# Minibinder variants against a carboxymuconolactone decarboxylase-like domain-containing protein

Target sequence: MNEFRIDPLTISTSEGKAKELLENAKKNVGKELNVFGVLAHSPELLEAYFTLGQIAGKGNFSAKYREQLAIAIAQENQCEYCLSAHTTIGKGAGLSEEEMTLNRKGDSLDSKTAAGLKFAQEVVKTKGLPSKEEIEKFKSAGYTNGDVMETILVVVINTLTNYANHIAKTEVDFPKVSL

Starting minibinder, 68 residues: KMTAEELKELMAEYVEAMGKLDDLEAKKDFERALKIINDLYDDGEITAFEVENYFLKVFFAYEEAQKQ

In silico complex, binder last:
Amino acid sequence: MNEFRIDPLTISTSEGKAKELLENAKKNVGKELNVFGVLAHSPELLEAYFTLGQIAGKGNFSAKYREQLAIAIAQENQCEYCLSAHTTIGKGAGLSEEEMTLNRKGDSLDSKTAAGLKFAQEVVKTKGLPSKEEIEKFKSAGYTNGDVMETILVVVINTLTNYANHIAKTEVDFPKVSL
Amino acid sequence: KMTAEELKELMAEYVEAMGKLDDLEAKKDFERALKIINDLYDDGEITAFEVENYFLKVFFAYEEAQKQ
């Protein structure tokens, strides 16, 4: 009896909206990623994921910090696919191996970043119910209420793919990073 | 200053060139492409979302070149 998984759609095995979204994704990132093929079973979900990413990319968090958050969230949610993917992207954004090892633990060589990653992991651990003390630590490091809300957005975006890859048992198509 | 359209054309050239280079030259082009992407991001010419897409595109072109 085989273990449950959801195989990714591909450009060649899809049609309609799913196919169009997968074609555009390949154009933009240069490869058919398994996570997009998994999400494409719901074309609306795949479109929503890209739209959220585009909107979040216009926010106050830098590209580098977004990857540090994604690494911390993937570790807390225990998603090997997502940890592997964001480690590769993080290297491209200039993160060292030492820095990324810290980020998985909710830490950083930069103290403000560390406070942000700890808060994001606390949001994940508590299912959105961080203590008053944790919120105050985050804000005392120089973050605003807007940053609280943007952290929630990043947690939601990453949890979407963390959960999809868990359920689908998505095959990792990046250099593997063990949990 | 490079425009978003010029970046798209340059990235297409880097991706194609990487498929034709040996290991050492592919690595040099990969590192230069990463620098260009980061500089354009720092200059506000591309968004954080576009940065991630370009990093992946260049990474997969580099990875493919390693399979020669």
């Amino acid at each position: 009896m085989n273990e449950f998984r959801i195989d990714p759609l591909t450009i060649s095995t899809s049609e309609g909206k799913a196919k169009e979204l997968l074609e555009n994704a390949k154009k933009n990132v240069g490869k058919e990623l398994n996570v997009f093929g998994v999400l494409a079973h719901s074309p609306e979900l795949l479109e929503a994921y890209f739209t959220l990413g585009q909107i979040a990319g216009k926010g106050n968090f830098s590209a580098k910090y977004r990857e540090q958050l994604a690494i911390a969230i993937a570790q807390e949610n225990q998603c090997e696919y997502c940890l592997s993917a964001h480690t590769t992207i993080g290297k491209g954004a200039g993160l060292s191996e030492e820095e990324m090892t810290l980020n998985r633990k909710g830490d950083s060589l930069d103290s403000k970043t560390a406070a942000g990653l700890k808060f994001a992991q606390e949001v994940v651990k508590t299912k959105g119910l961080p203590s008053k003390e944790e919120i105050e630590k985050f804000k005392s490091a120089g973050y605003t209420n807007g940053d609280v809300m943007e952290t929630i957005l990043v947690v939601v975006i990453n949890t979407l793919t963390n959960y999809a890859n868990h359920i689908a048992k998505t095959e990792v198509d990046f250099p593997k990073v063990s949990l | 200053k490079m425009t978003a359209e010029e970046l798209k054309e340059l990235m297409a050239e880097y991706v194609e060139a990487m498929g034709k280079l040996d290991d050492l030259e592919a690595k040099k082009d990969f590192e230069r492409a990463l620098k260009i992407i980061n500089d354009l991001y720092d200059d506000g010419e591309i968004t954080a979302f576009e940065v991630e897409n370009y990093f992946l595109k260049v990474f997969f072109a580099y990875e493919e070149a390693q399979k020669q």

The target site included helical residues Lys27 to Val29, Gly53, Gln54, Gly57, Ala63, Thr88, Ile89, Gly92 and Ala93, along with loop residues Lys31, Leu33, Ser62, Phe174 and Pro175. The binder met it mainly through helix 3, with support from helix 2.

Every structure and outcome here was computed by structure prediction, and binding was never measured. Each round was compared with the parent, the best design up to that point.

## Round 1: L34S+F49N

Two hydrophobic binder residues became polar: Leu34 in helix 2, which lay against target Gly92, and Phe49 in helix 3, which covered target Gly53 and Gln54. Predicted binding was weaker, and the parent stayed.

Ser34 only grazed Gly92, and Asn49 kept Gln54 but lost Gly53. Glycine leaves a helix backbone exposed, and the smaller side chains probably covered these flat spots less well.

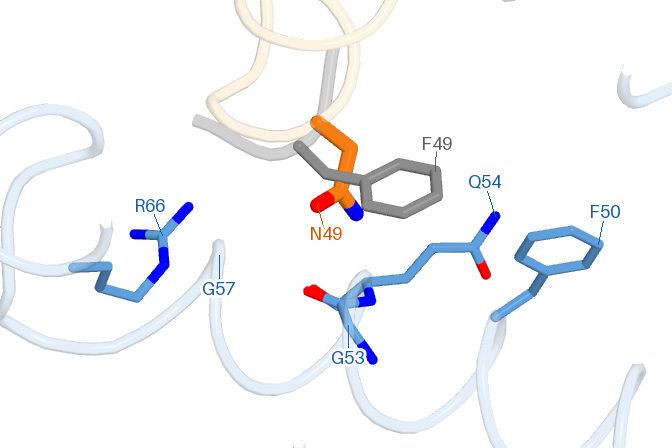
F49N near target Gly53 and Gln54, with the old side chain in gray, the new one in orange and target residues in blue. Here and below, any dashes link polar atoms that lie close in one sampled model; some don't hold up in repeat predictions, and the text doesn't count them.

## Round 2: F49L+K57S

Binder Phe49 was swapped together with Lys57, also in helix 3, which leaned on target Val29 and hydrogen-bonded to the backbone of target Lys27. The pair weakened predicted binding and was dropped.

Leu49 missed target Gly53. Ser57 kept a backbone-to-backbone hydrogen bond with Val29 but lost the packing and the Lys27 bond. Shorter reach at either position could explain the result.

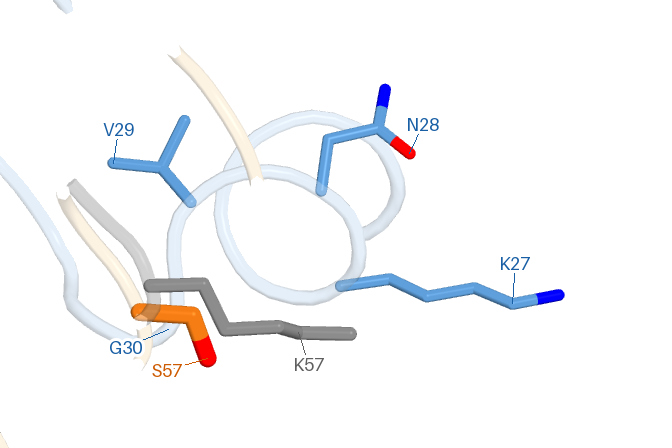
K57S beside target Lys27, Asn28, Val29 and Gly30.

## Round 3: Y41F

Binder Tyr41, in helix 2, rested on target Ser62 and Ala63 and hydrogen-bonded to the Ala63 backbone. Without its hydroxyl, predicted binding was weaker, so tyrosine stayed.

Phe41 touched only Ser62, and binder Asn38 lost its hydrogen bond to target Gly92. The hydroxyl probably helped anchor helix 2.

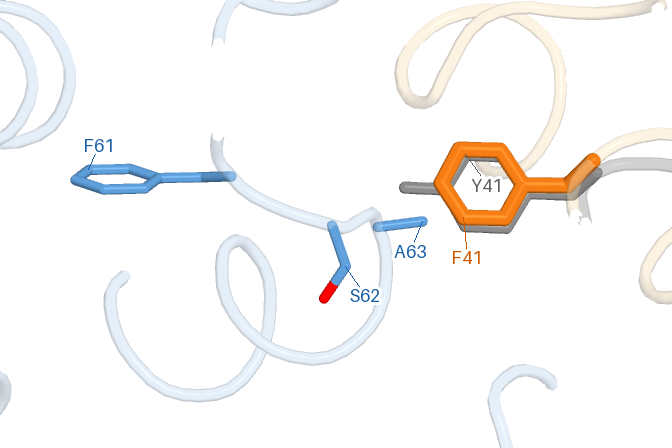
Y41F beside target Phe61, Ser62 and Ala63.

## Round 4: F55L+V58L

In binder helix 3, Phe55 sat against target Gly92 and Ala93, while Val58 had no lasting target contact. Predicted binding was stronger with leucine at both positions, and this became the parent.

Leu55 kept the old contacts and added target Ile89. Binder Ala48 gained a backbone hydrogen bond with target Gly57, although helix 2 lost contacts with target Gly92 and Ser62. The smaller residue at 55 may have let helix 3 settle better, but this round did not separate the swaps.

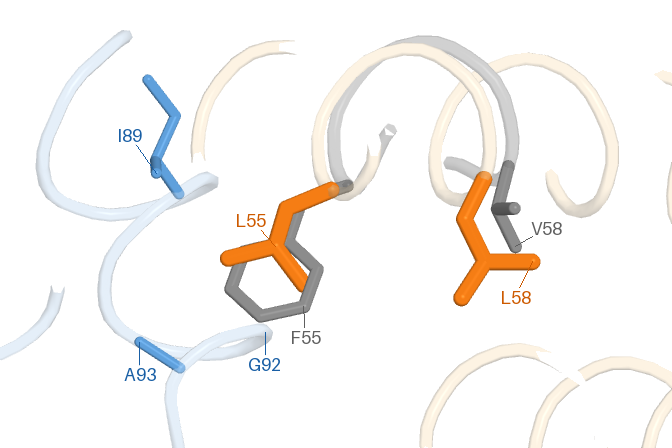
F55L+V58L with target Ile89, Gly92 and Ala93.

## Round 5: L34F+L56F

Binder Leu34 now only brushed target Gly92, while Leu56, in helix 3, nestled among target Val29, Ile89 and Phe174. The two phenylalanines gave weaker predicted binding and were not kept.

Phe34 reached target Gly92 and Ala93, and Phe56 added target Leu33, but binder Glu52 lost its salt bridge with target Arg66. The extra bulk may have shifted the binder at a cost greater than the added packing repaid.

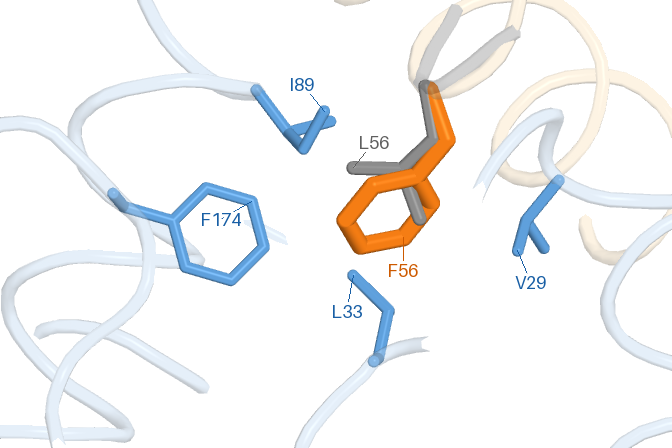
L56F among target Val29, Leu33, Ile89 and Phe174.

## Round 6: F49E+K57I

In the parent, Phe49 covered target Gly53 and Gln54, and Lys57 ran along target Asn28 to Gly30 while bonding to the Lys27 backbone. Predicted binding came out weaker, leaving the parent in place.

Glu49 retained both contacts, though a carboxylate probably suited that surface less than a ring. Ile57 lost Gly30 and the Lys27 bond, which a hydrocarbon side chain cannot make. Either swap could have been responsible.

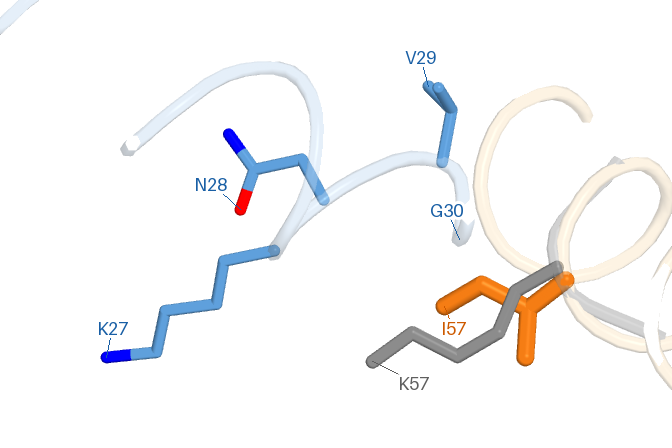
K57I beside target Lys27 to Gly30.

## Round 7: T47Y+F49T

Thr47, in a binder loop, skimmed target Gly57 and Lys58, and binder Phe49 lay over target Gly53 and Gln54. Replacing both made predicted binding far weaker, and the variant was dropped.

Tyr47 settled against Lys58, but Thr49 lost Gly53 and binder Leu55 lost target Ile89. Removing the ring at 49 likely hurt, though the bulky loop residue may have contributed.

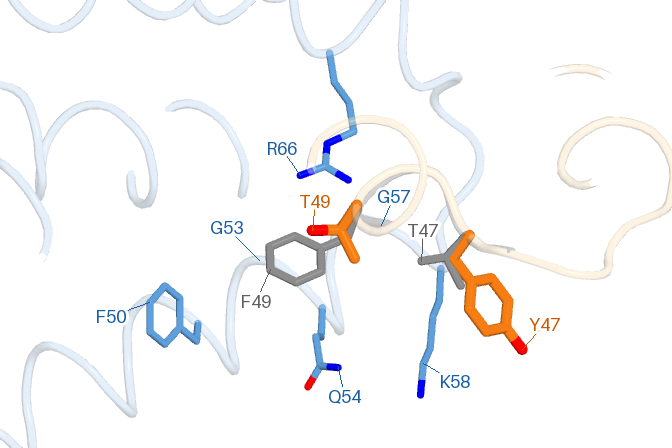
T47Y+F49T near target Gly53, Gln54, Gly57 and Lys58.

## Round 8: A48R+F59V

In binder helix 3, Ala48 fitted against target Gly57 and Ala63, with a backbone hydrogen bond to Gly57, and Phe59 contacted target Thr88 and Pro175. Predicted binding was far weaker, and neither swap was kept.

The binder could not be placed reliably, so its new contacts were unknown. Arginine may have been too large for the alanine's space, and valine may have been too short at 59.

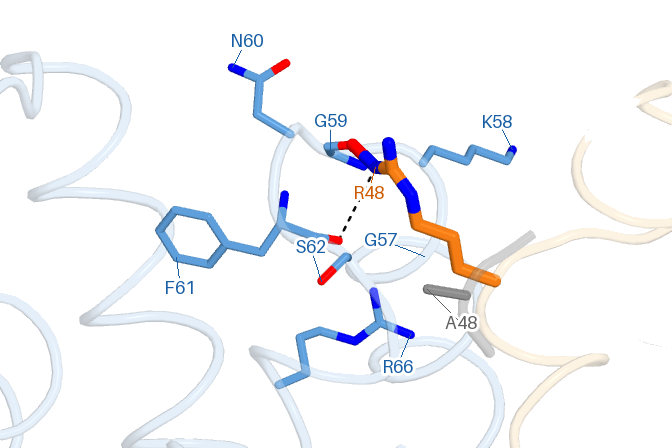
A48R near target Gly57 to Ser62 and Arg66.

## Round 9: D29L+F30Y

Neither Asp29 nor Phe30, in binder helix 2, touched the target consistently. The swaps strengthened predicted binding, and both were carried forward.

The new residues also stayed off the target. Elsewhere, binder Leu34 regained target Gly92, and binder Tyr41 regained target Ser62 and its bond to Ala63, while binder Leu55 lost target Ile89. An indirect adjustment of helix 2 was plausible, but could not be assigned to either swap.

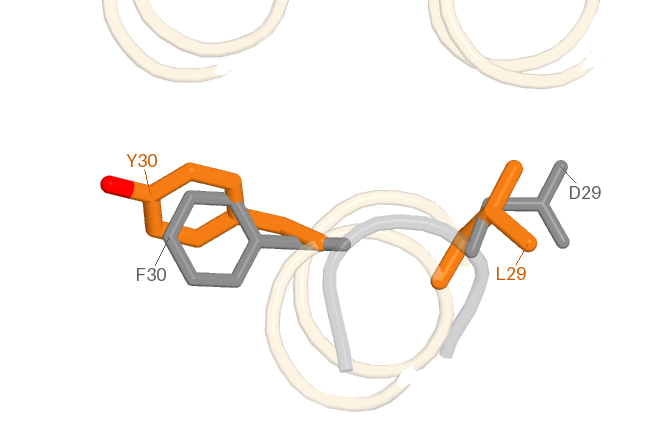
D29L+F30Y, with no target residue close enough to be drawn.

## Round 10: Y41S+F60K

Binder Tyr41 held target Ser62 and Ala63, and Phe60, in helix 3, lay against target Lys31, Leu33 and Phe174. With both rings gone, predicted binding was far weaker, and the parent stood.

No dependable binding arrangement emerged. Serine was probably too short to replace the tyrosine's hydrogen bond, and lysine would have brought a positive charge to a largely hydrophobic patch beside target Lys31.

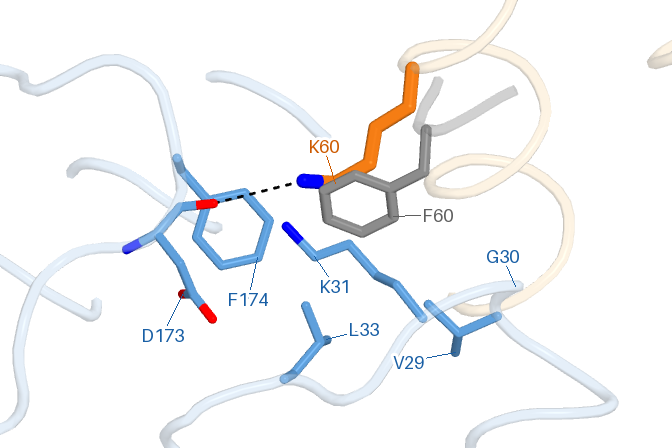
F60K near target Lys31, Leu33, Asp173 and Phe174.

## Round 11: L55K+F60M

Binder Leu55 covered target Gly92 and Ala93, and Phe60 occupied the patch at target Lys31, Leu33 and Phe174. This variant showed far weaker predicted binding and was set aside.

Its position was too uncertain for contacts to be read. Burying a charge at 55, losing the flat ring at 60, or both could have been the cause.

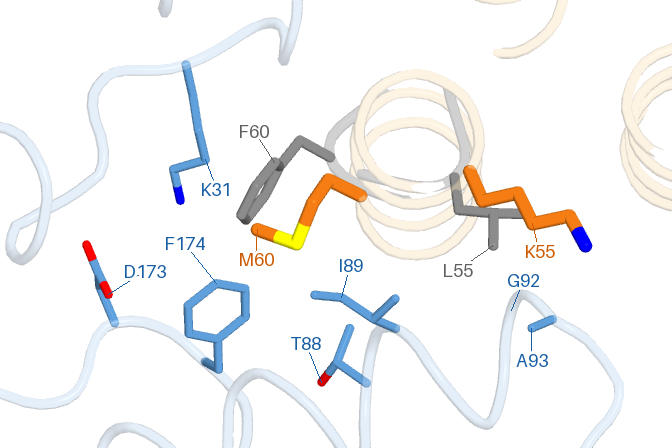
L55K+F60M with target Lys31, Ile89, Gly92, Ala93 and Phe174.

## Round 12: F60I

Binder Phe60, against target Lys31, Leu33 and Phe174, was swapped alone. Predicted binding became far weaker, so phenylalanine stayed.

Ile60 touched only Lys31. Binder Tyr41 also let go of target Ala63, and binder Lys57 of target Asn28. Hydrophobicity alone appeared insufficient: the ring's reach to Leu33 and Phe174 probably steadied the wider interface.

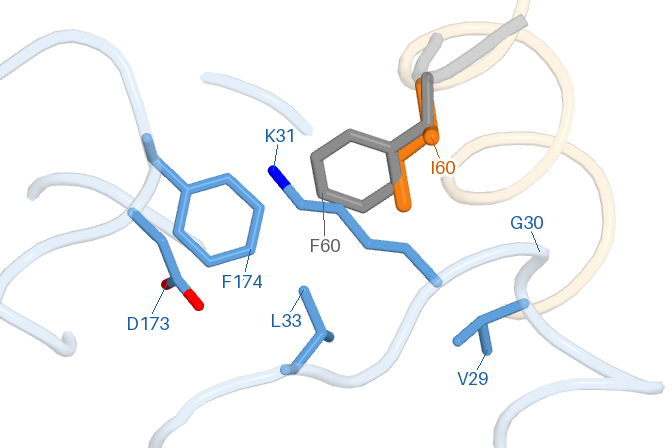
F60I near target Lys31, Leu33 and Phe174.

## Round 13: F59L+E63D

In binder helix 3, Phe59 rested on target Thr88 and Pro175, and Glu63 just reached target Lys31. Predicted binding was essentially unchanged, and the parent was retained.

Leu59 contacted target Gly92 instead, and Asp63 had no lasting partner. Binder Tyr30 gained packing and a hydrogen bond at Gly92, and Thr47 met target Gly57, while Leu34 lost Gly92 and Tyr41 lost target Ala63. The gains and losses may have cancelled.

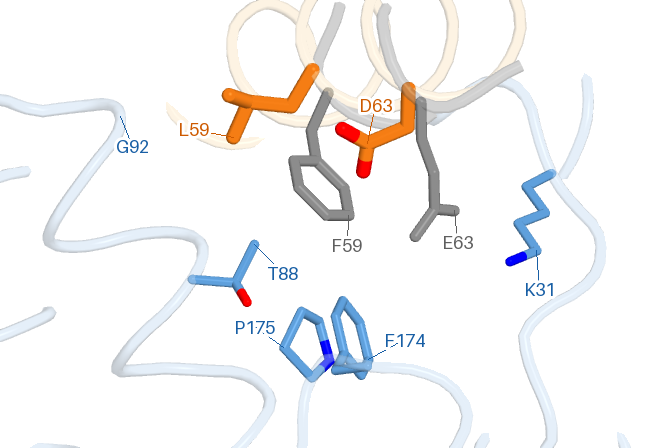
F59L+E63D with target Lys31, Thr88, Gly92 and Pro175.

## Round 14: L58V

Binder Leu58, which had no regular target partner, reverted to the starting valine. Stronger predicted binding made this the new parent.

Val58 also stayed off the target, so the contacts did not explain the gain. The result suggested that F55L had been the useful swap in round 4, although the background had since changed.

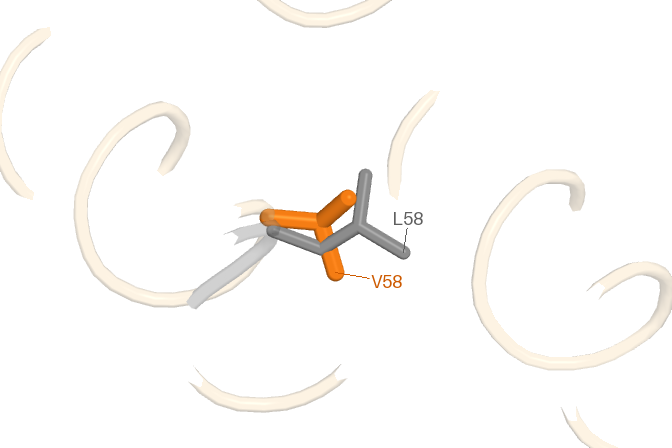
L58V, with no target residue near enough to show.

## Round 15: K28A

Lys28, in binder helix 2, made no persistent contact with the target. Alanine left predicted binding about the same and was not adopted.

Ala28 made none either, consistent with a position that contributed little to the interface.

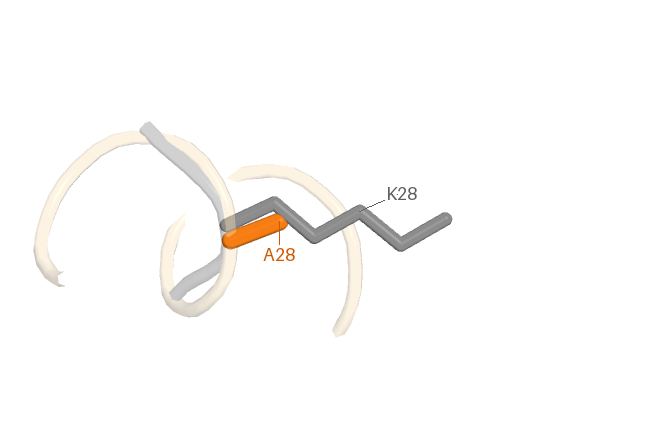
K28A, with no target residue within drawing range.

## Final design: D29L+F30Y+F55L

The highest-ranked design came from round 14: KMTAEELKELMAEYVEAMGKLDDLEAKKLYERALKIINDLYDDGEITAFEVENYLLKVFFAYEEAQKQ

Its predicted binding was far stronger than that of the start, and its interface was modelled with confidence.

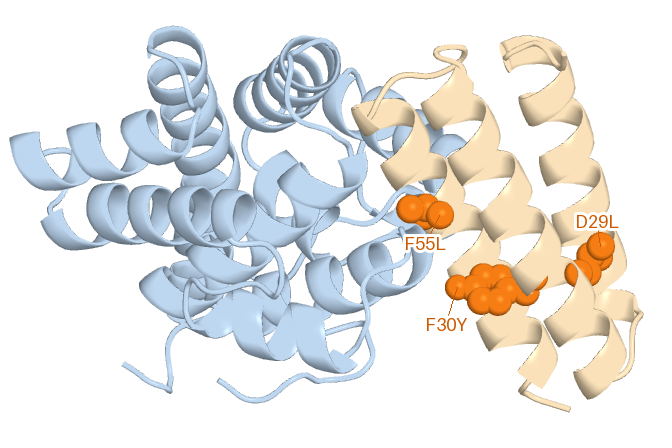
The final complex, with the target in pale blue, the binder in pale orange and the D29L, F30Y and F55L side chains as orange spheres.

## What this target wanted from a binder

The predictions favored a largely hydrophobic face on binder helix 3, supported by hydrogen bonds to the target backbone. Single swaps gave the clearest evidence: position 60 favored an aromatic ring reaching target Leu33 and Phe174, and position 41 a tyrosine whose hydroxyl could bond to target Ala63.

Paired swaps pointed, less firmly, to a small Ala48 against target Gly57, Phe49 over target Gly53 and Gln54, Leu55 on target Gly92 and Ala93, Leu56 among target Val29, Ile89 and Phe174, and a long Lys57 reaching the target Lys27 backbone. Away from the interface, the predictions preferred binder Leu29 with Tyr30, and valine over leucine at 58. K28A and F59L+E63D were tolerated.

The predictions argued against removing the binder's rings at 49 or 60, the hydroxyl at 41 or the lysine at 57. Variants with long charged side chains at 48 or 55, or added bulk at 34 and 56, also had weaker predicted binding, in the latter case despite touching more of the target.